Mutating a minibinder against an actinomycete tautomerase family protein

The surface covered by the binder consisted of two extended strands of the target, the loops around them, and one face of a neighboring helix. The target was a tautomerase family protein from Actinomycetes, and the sequence shown may represent a single domain. The 85-residue binder laid its first strand between the target strands, pairing backbone with backbone, and rested its first helix against the target helix.

Target sequence: MTRSVSWLWLHRPTGVYVGGAPADAPRYKVVPSVPEGRLDEQKRASVIAEVTEAILDAENGAWPRDASRIWVFPTEIPEGHWGGWGKIRPLATILARLTGDDTKRARALARERLAATRAEHARLP

Starting binder: QPSMSNRSYEIDVNLPFISEDSDDDDENFKEYLDALKKVMKLIVEFLLEQDESGKDEEIIQVVASGEGFADMASAVKALLEKAKQ

Computed backbone of the complex, before any changes:
């Protein structure tokens, strides 16, 4: 049974330069991608803060504790733009697991989450 | 001499969500975040071990498959253990 619903890509760049010089400590770029409507401002802040702290804690002083070495880009994939198994995967399909496969409830929840996310973005400067 | 071998990583995580509880989207987010933090810890521990050993593995492609973030963390751990050899 294949359960290929979650993917992680770990890449090591050939080189990293900071201000034109080779980096003197590890730098991390973390890109969590989730469907539109699954995050909000508070959840994005938590991802950014807690991922950064987890990395620095795990370094355990091997390098100076410096959050400037870590970028976190919580990324929401617009509704209709997530493709899987050769098909568009709508938010409602993903949320169906939260509603016990009640597709009517899942569609209603998806509409609610998408509307909330879009209203949040419309309020940004 | 630490820094000449770049131990930096780009970590792209594409996840719908782990969901086995239909009543709380926020609890699913908490599980997602916990799994992500576990993966970060595993990657950094691997980075530290590679630096101490002098091995310089250039590319590690980890493709975790499973129904959830817990399965992804286990897959990452298994793959990183193999890479230590």
């Amino acid at each position: 049974m294949t359960r290929s619903v979650s993917w992680l890509w770990l890449h090591r760049p050939t080189g990293v330069y900071v201000g034109g010089a080779p980096a003197d400590a590890p730098r991390y770029k973390v890109v969590p991608s989730v469907p539109e409507g699954r995050l909000d401002e508070q959840k994005r802040a938590s991802v950014i803060a807690e991922v950064t702290e987890a990395i620095l804690d795990a370094e355990n002083g091997a390098w100076p504790r410096d959050a400037s070495r870590i970028w976190v880009f919580p990324t929401e994939i617009p509704e209709g733009h997530w493709g899987g198994w050769g098909k568009i995967r709508p938010l409602a399909t993903i949320l169906a697991r939260l509603t016990g496969d009640d597709t009517k409830r899942a569609r209603a929840l998806a509409r609610e989450r998408l509307a909330a996310t879009r209203a949040e973005h419309a309020r940004l400067p | 001499q630490p820094s000449m071998s770049n131990r930096s990583y780009e970590i792209d995580v594409n996840l719908p969500f782990i969901s086995e509880d239909s009543d709380d989207d926020d609890e699913n987010f908490k599980e997602y975040l916990d799994a992500l933090k576990k993966v970060m810890k595993l990657i950094v521990e691997f980075l530290l071990e590679q630096d101490e050993s002098g091995k310089d593995e250039e590319i590690i492609q980890v493709v975790a498959s499973g129904e959830g973030f817990a399965d992804m963390a286990s897959a990452v751990k298994a793959l990183l253990e193999k890479a230590k050899q």

All structures and outcomes here came from computational prediction, with nothing measured in an assay. Each candidate was compared with its parent, the best design up to that point. Residues belong to the binder unless marked as the target's.

1. The first candidate carried D12E, Y32E, V39I and G68N, a set predicted to be tolerated. On the first strand, E12 kept the backbone hydrogen bond to target W9 but lost the side-chain packing. In the first helix, E32 gave up the tyrosine's contact with target V34. Neither contact seemed essential, and the parent was retained.

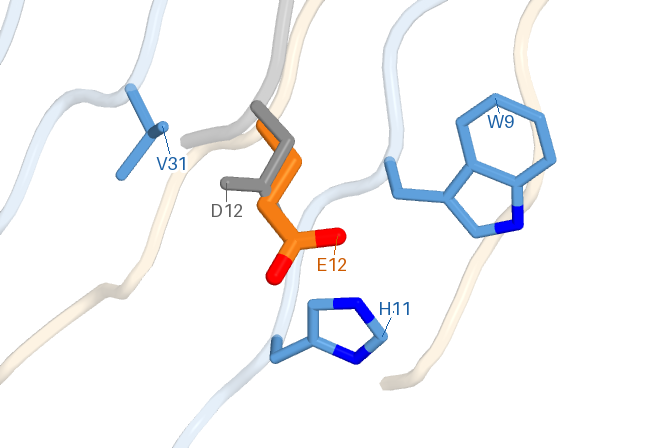
D12E is shown near target W9, H11 and V31, with the old side chain gray, the new one orange and target residues blue. Only one of the repeated predictions is pictured each time, with dashes for its possible hydrogen bonds; only those that persist from model to model count as bonds in the text.

2. I11V, S19Y, L48K and Q61V were expected to leave affinity about the same. The shorter V11 lost contact with target L8, V30 and V31, while Y19, in a loop, reached target R38 and I94. K48 still lay against target W63 and hydrogen-bonded to the backbone of target A58 and E59. Gains may have offset losses, and the parent stayed.

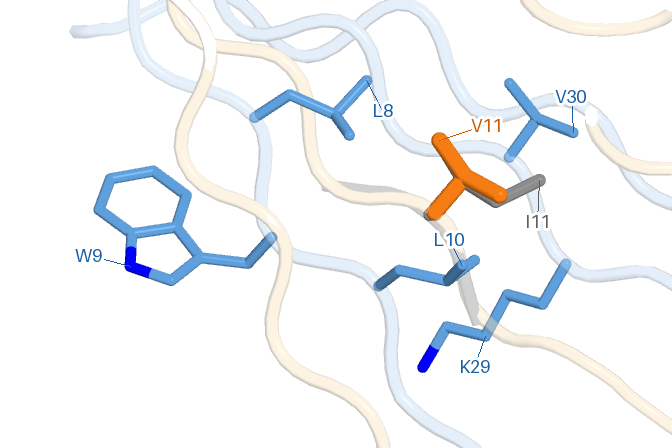
I11V is shown with target L8, L10, K29 and V30.

3. Combining L36M, V44E, E58N and L80A was predicted to diminish binding sharply. In the first helix, V44 had nestled among target Y28, I55, A58 and E59, whereas glutamate reached only the alanine. A carboxylate in a largely nonpolar site beside another acid was a plausible cause. M36 also lost target P32, however, so the cost could not be assigned to one mutation.

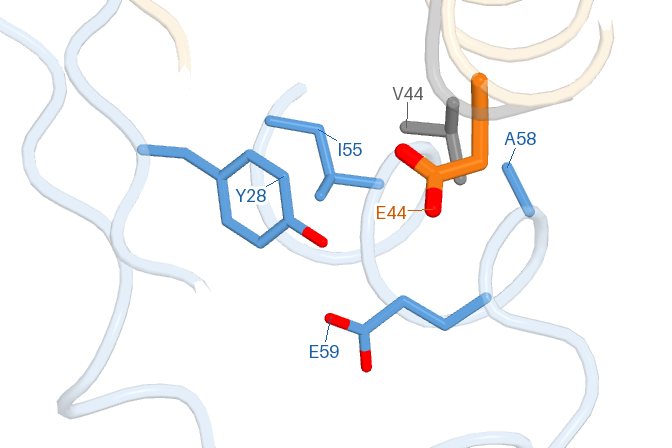
V44E is shown with target Y28, I55, A58 and E59.

4. N6D, P16E, L36Y and M40N were expected to reduce affinity. M40 had spanned target V30, V51 and I55, but the shorter, polar asparagine touched only V51, probably leaving this hydrophobic patch poorly filled. D6 lost its hydrogen bonds to target R12 and P13. A salt bridge from E16 to target R89 and a contact from Y36 to target V30 apparently did not compensate.

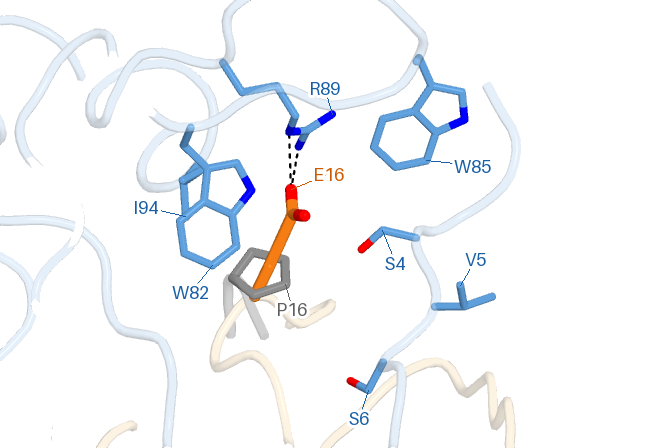
P16E is shown with target V5, W82, R89 and I94.

5. Little change in binding was predicted for S8T, D12L, G66Q and E67Q. T8 stayed against target V16 without the serine's hydrogen bond to target R27, and L12 added a nonpolar contact with target V31. Q67 could not form the salt bridge to target R97, which suggested that this charge pair was dispensable. The parent was kept.

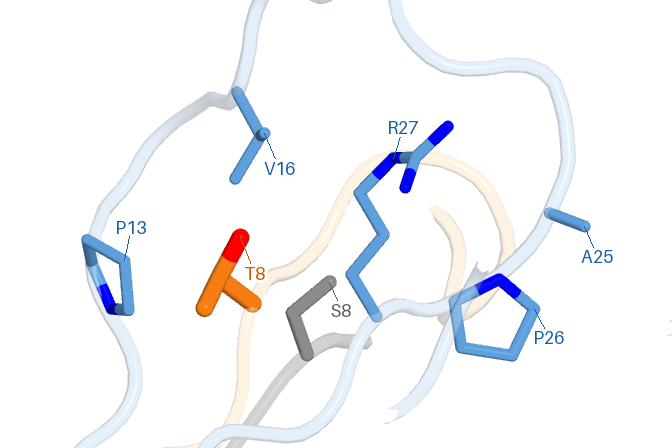
S8T is shown with target P13, V16 and R27.

6. The mutations N6S, R7Q, S22T and V62I were predicted to be tolerated. Q7 replaced a positive charge near target R12 with a hydrogen bond to it. Meanwhile, S6 traded the asparagine's hydrogen bonds for contact with target A25, and I62, on the second strand, drew away from target L10. With no net gain, the parent remained.

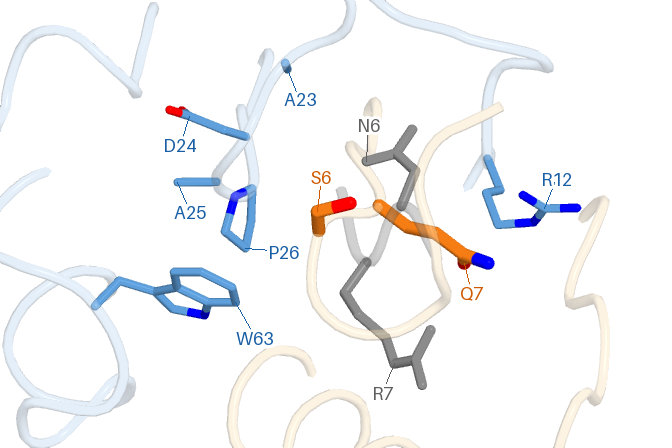
N6S and R7Q are shown near target R12, A25 and P26, with the old binder overlaid on the new pose.

7. S8A, L15F, S22V and I60E together were predicted to boost binding. V22 met target T99 and L109, where serine had only grazed the target, so added nonpolar contact may have helped. A8 still touched target V16, F15 preserved the leucine's contacts with target S6 and S33, and E60 made no lasting contact. M4 and S5 also settled onto the target, although similar contacts had brought no net gain in candidate 5. All four mutations passed into the new parent.

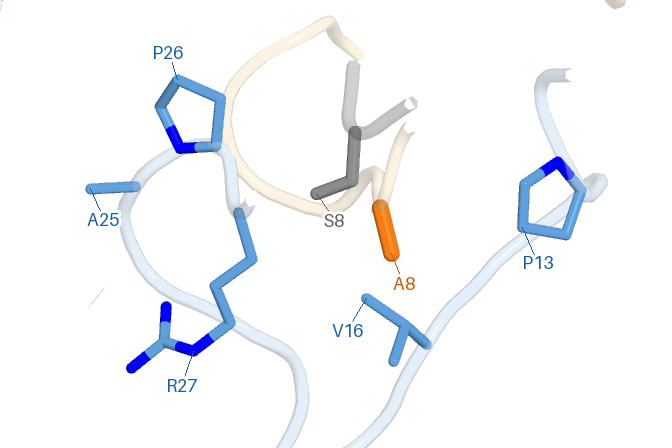
S8A is shown with target P13, V16 and R27.

8. Affinity was expected to hold steady with S5A, R7Q, V39I and G68N. A5 retained both the backbone pairing with target A25 and the contact with target W63, so the serine hydroxyl appeared unnecessary. Q7 removed the like-charge pairing with target R12, again without a net benefit. None of these mutations was kept.

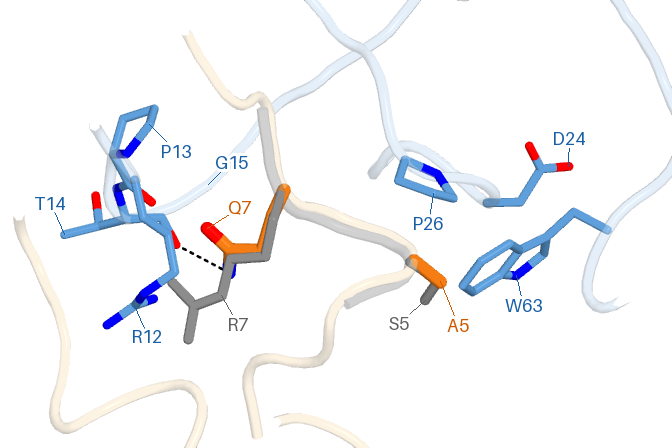
R7Q and S5A are shown with target R12, T14, P26 and W63.

9. A candidate with A8N, D23Q, F29Y and V62Y was predicted to be severely damaging. V62 had paired with the backbone of target L10 and packed against its side chain, and tyrosine did neither, perhaps being too bulky for that strand position. Y29 brought a hydroxyl to the helix interface, bonding to the backbone of target K43 but losing target S46. N8 gained contacts with target P13 and R27, while M4 left the target.

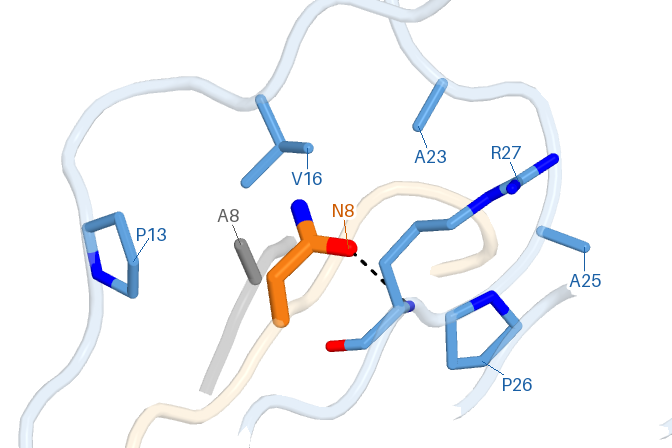
A8N is shown with target P13, V16 and R27.

10. R7Q, D12S, F17G and L79K were predicted to have a neutral effect on binding. S12 kept the aspartate's backbone and side-chain contacts with target W9, and Q7 hydrogen-bonded to target R12. The loop residue F17 had only brushed the target and L79 had no stable contact, which probably explained why such drastic replacements were accepted. The parent was unchanged.

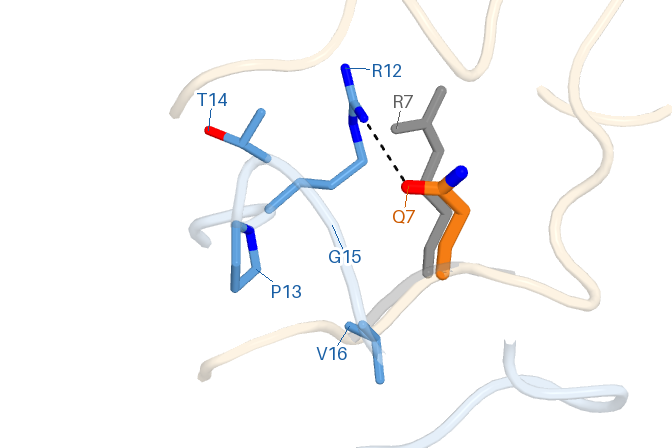
R7Q is shown with target R12, P13 and T14.

11. No appreciable shift in affinity was expected from S5A, R7Q, F17G and D25E. At the start of the first helix, E25 maintained the salt bridge to target R113, suggesting that either acid could serve. G17 made a backbone hydrogen bond to target R38, and A5 and Q7 behaved much as before. The parent again stood.

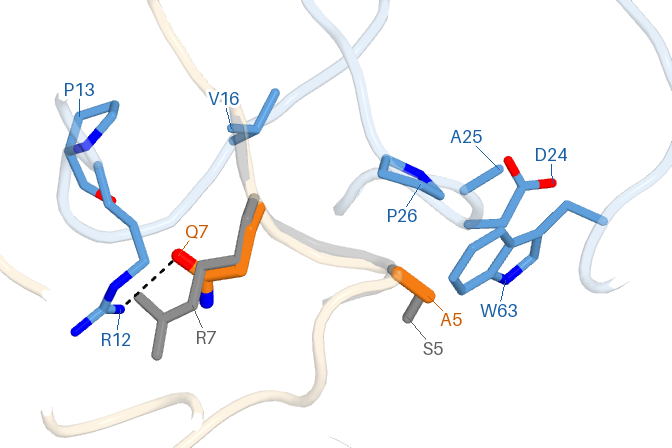
R7Q and S5A are shown with target R12, A25, P26 and W63.

12. N14Y, D23W, K41V and I59Y were predicted to be tolerated. Y14 lay against target W7, W9, S33 and W82, and W23 reached target T99, R105, A106 and L109. V41 touched target A58, and Y59 touched target R12. The contacts did not explain why so much added packing brought no predicted advantage, and the candidate was set aside.

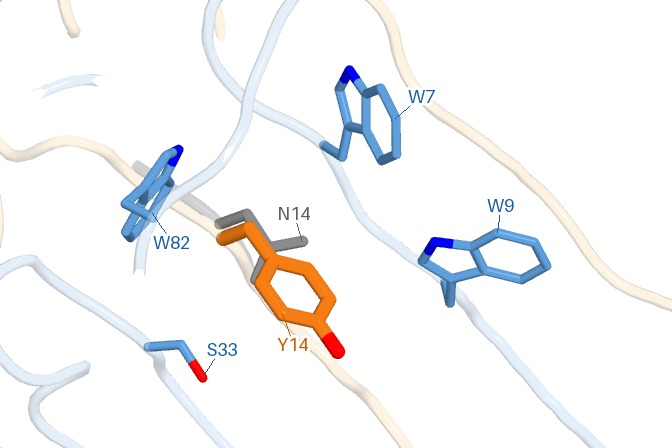
N14Y is shown with target W7, W9, S33 and W82.

13. Introducing Y9F, N28Q, L47F and L48I was expected to enhance affinity. F9 kept the tyrosine's contacts with target L10, R12 and Y28 and added target P26. From the first helix, F47 reached target L10 and R12, where the parent's leucine had made no persistent contact. The two rings may thus have filled a shared site along the leucine and the arginine's aliphatic stem. Q28 also hydrogen-bonded to target R38, while I48 preserved the earlier contacts. No mutation was tested alone, and all four entered the new parent.

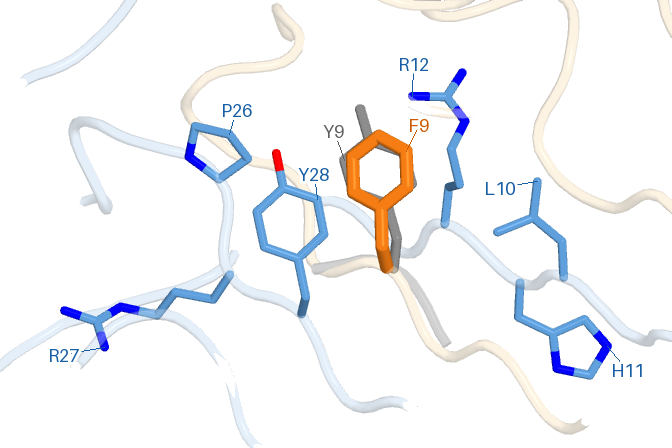
Y9F is shown with target L10, R12, P26 and Y28.

14. R7Y, F9I, F15I and F69S were predicted to diminish binding. I9 maintained the strand pairing and touched target Y28, but no longer reached target L10, R12 or P26. Y7 moved from target R12 toward target P26, Y28 and W63, and M4 and S5 lost contacts. Since I15 remained paired and position 69 lay off the interface, the changes at 7 and 9 seemed the likelier causes.

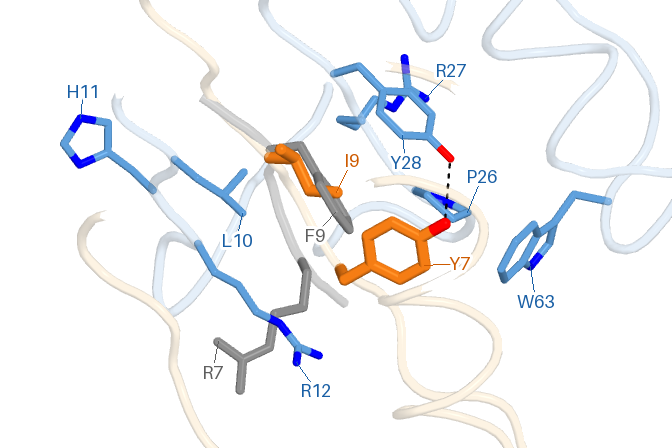
F9I and R7Y are shown with target L10, R12, P26, Y28 and W63.

15. Reduced affinity was expected for F9L, V13I, L36G and E67K. L9 lost target L10 and P26, again suggesting that an aliphatic chain could not cover the ring's site. G36 abandoned target P32 and V51, and glycine also tends to destabilize helices. I13 and K67 kept their predecessors' contacts.

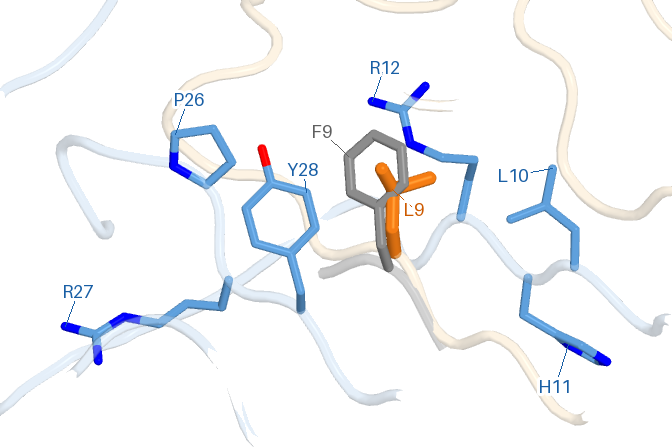
F9L is shown with target L10, R12, P26 and Y28.

16. The set F9R, V13L, D26E and D56Y was predicted to be damaging. R9 lost target L10 and placed a positive charge beside target R12, while Y56 removed a loop salt bridge to that same arginine. Both changes plausibly worsened the local electrostatics. E26 retained the salt bridge to target K43, and L13 added contact with target P32.

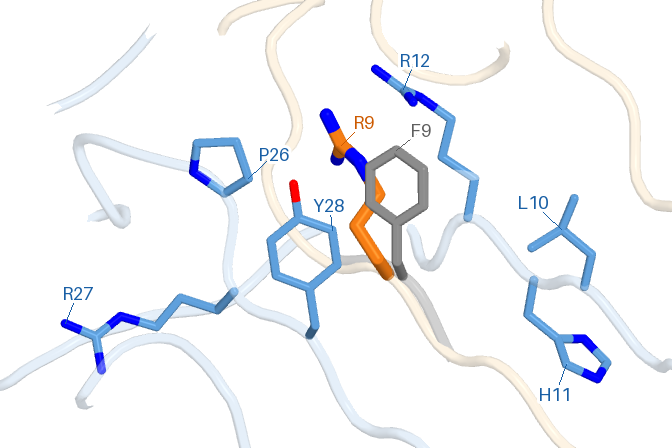
F9R is shown with target L10, R12, P26 and Y28.

17. I18Q, Y32L, V62L and F69L were predicted to diminish binding. The loop residue I18 had rested against target R38, I94, L95 and L98, but polar glutamine kept only the arginine. This loss of hydrophobic packing was the likeliest explanation. L32 lost target V34, but so had E32 in the tolerated first candidate, and L62 still paired with target L10.

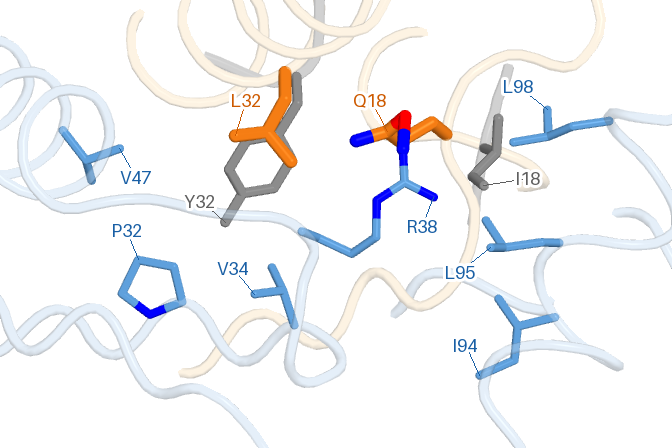
I18Q and Y32L are shown with target V34, R38, I94, L95 and L98.

The best design overall was candidate 13, which carried S8A, Y9F, L15F, S22V, N28Q, L47F, L48I and I60E and was predicted to bind better than the starting binder.

Final binder: QPSMSNRAFEIDVNFPFISEDVDDDDEQFKEYLDALKKVMKLIVEFFIEQDESGKDEEIEQVVASGEGFADMASAVKALLEKAKQ

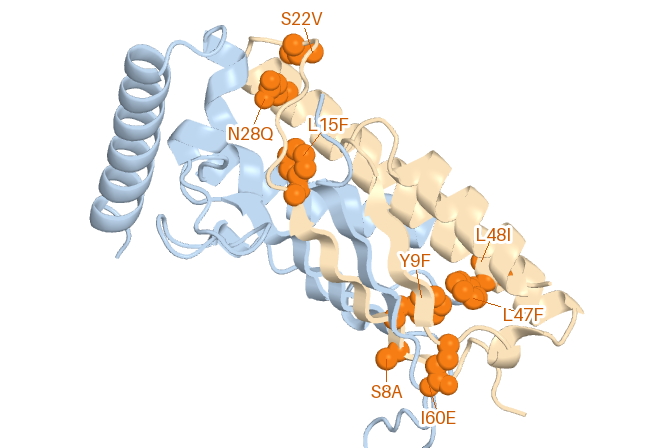
The whole final complex is shown with the target pale blue, the binder pale orange and the side chains that differ from the start as orange spheres.

For this target, the predictions favored a first strand paired through its backbone from position 7 to 15, supported by nonpolar side chains. They favored an aromatic ring at 9, with phenylalanines at 9 and 47 sharing target L10 and R12. Along the target helix, the preferred designs had F29, L36, M40 and V44, and they kept I18 against target I94, L95 and L98 and a compact V62 beside target L10. Acidic residues at 25, 26 and 56 faced the target's basic side chains, whereas positions 12 and 17 accepted very different residues.

Because mutations came in groups, the cautions remain inferences. The predictions disfavored polar or charged replacements at 18, 40 and 44, loss of the ring at 9, replacement of L36, and tyrosine at 62. Extra aromatic contact at 14 and 23 did not suffice to improve predicted binding.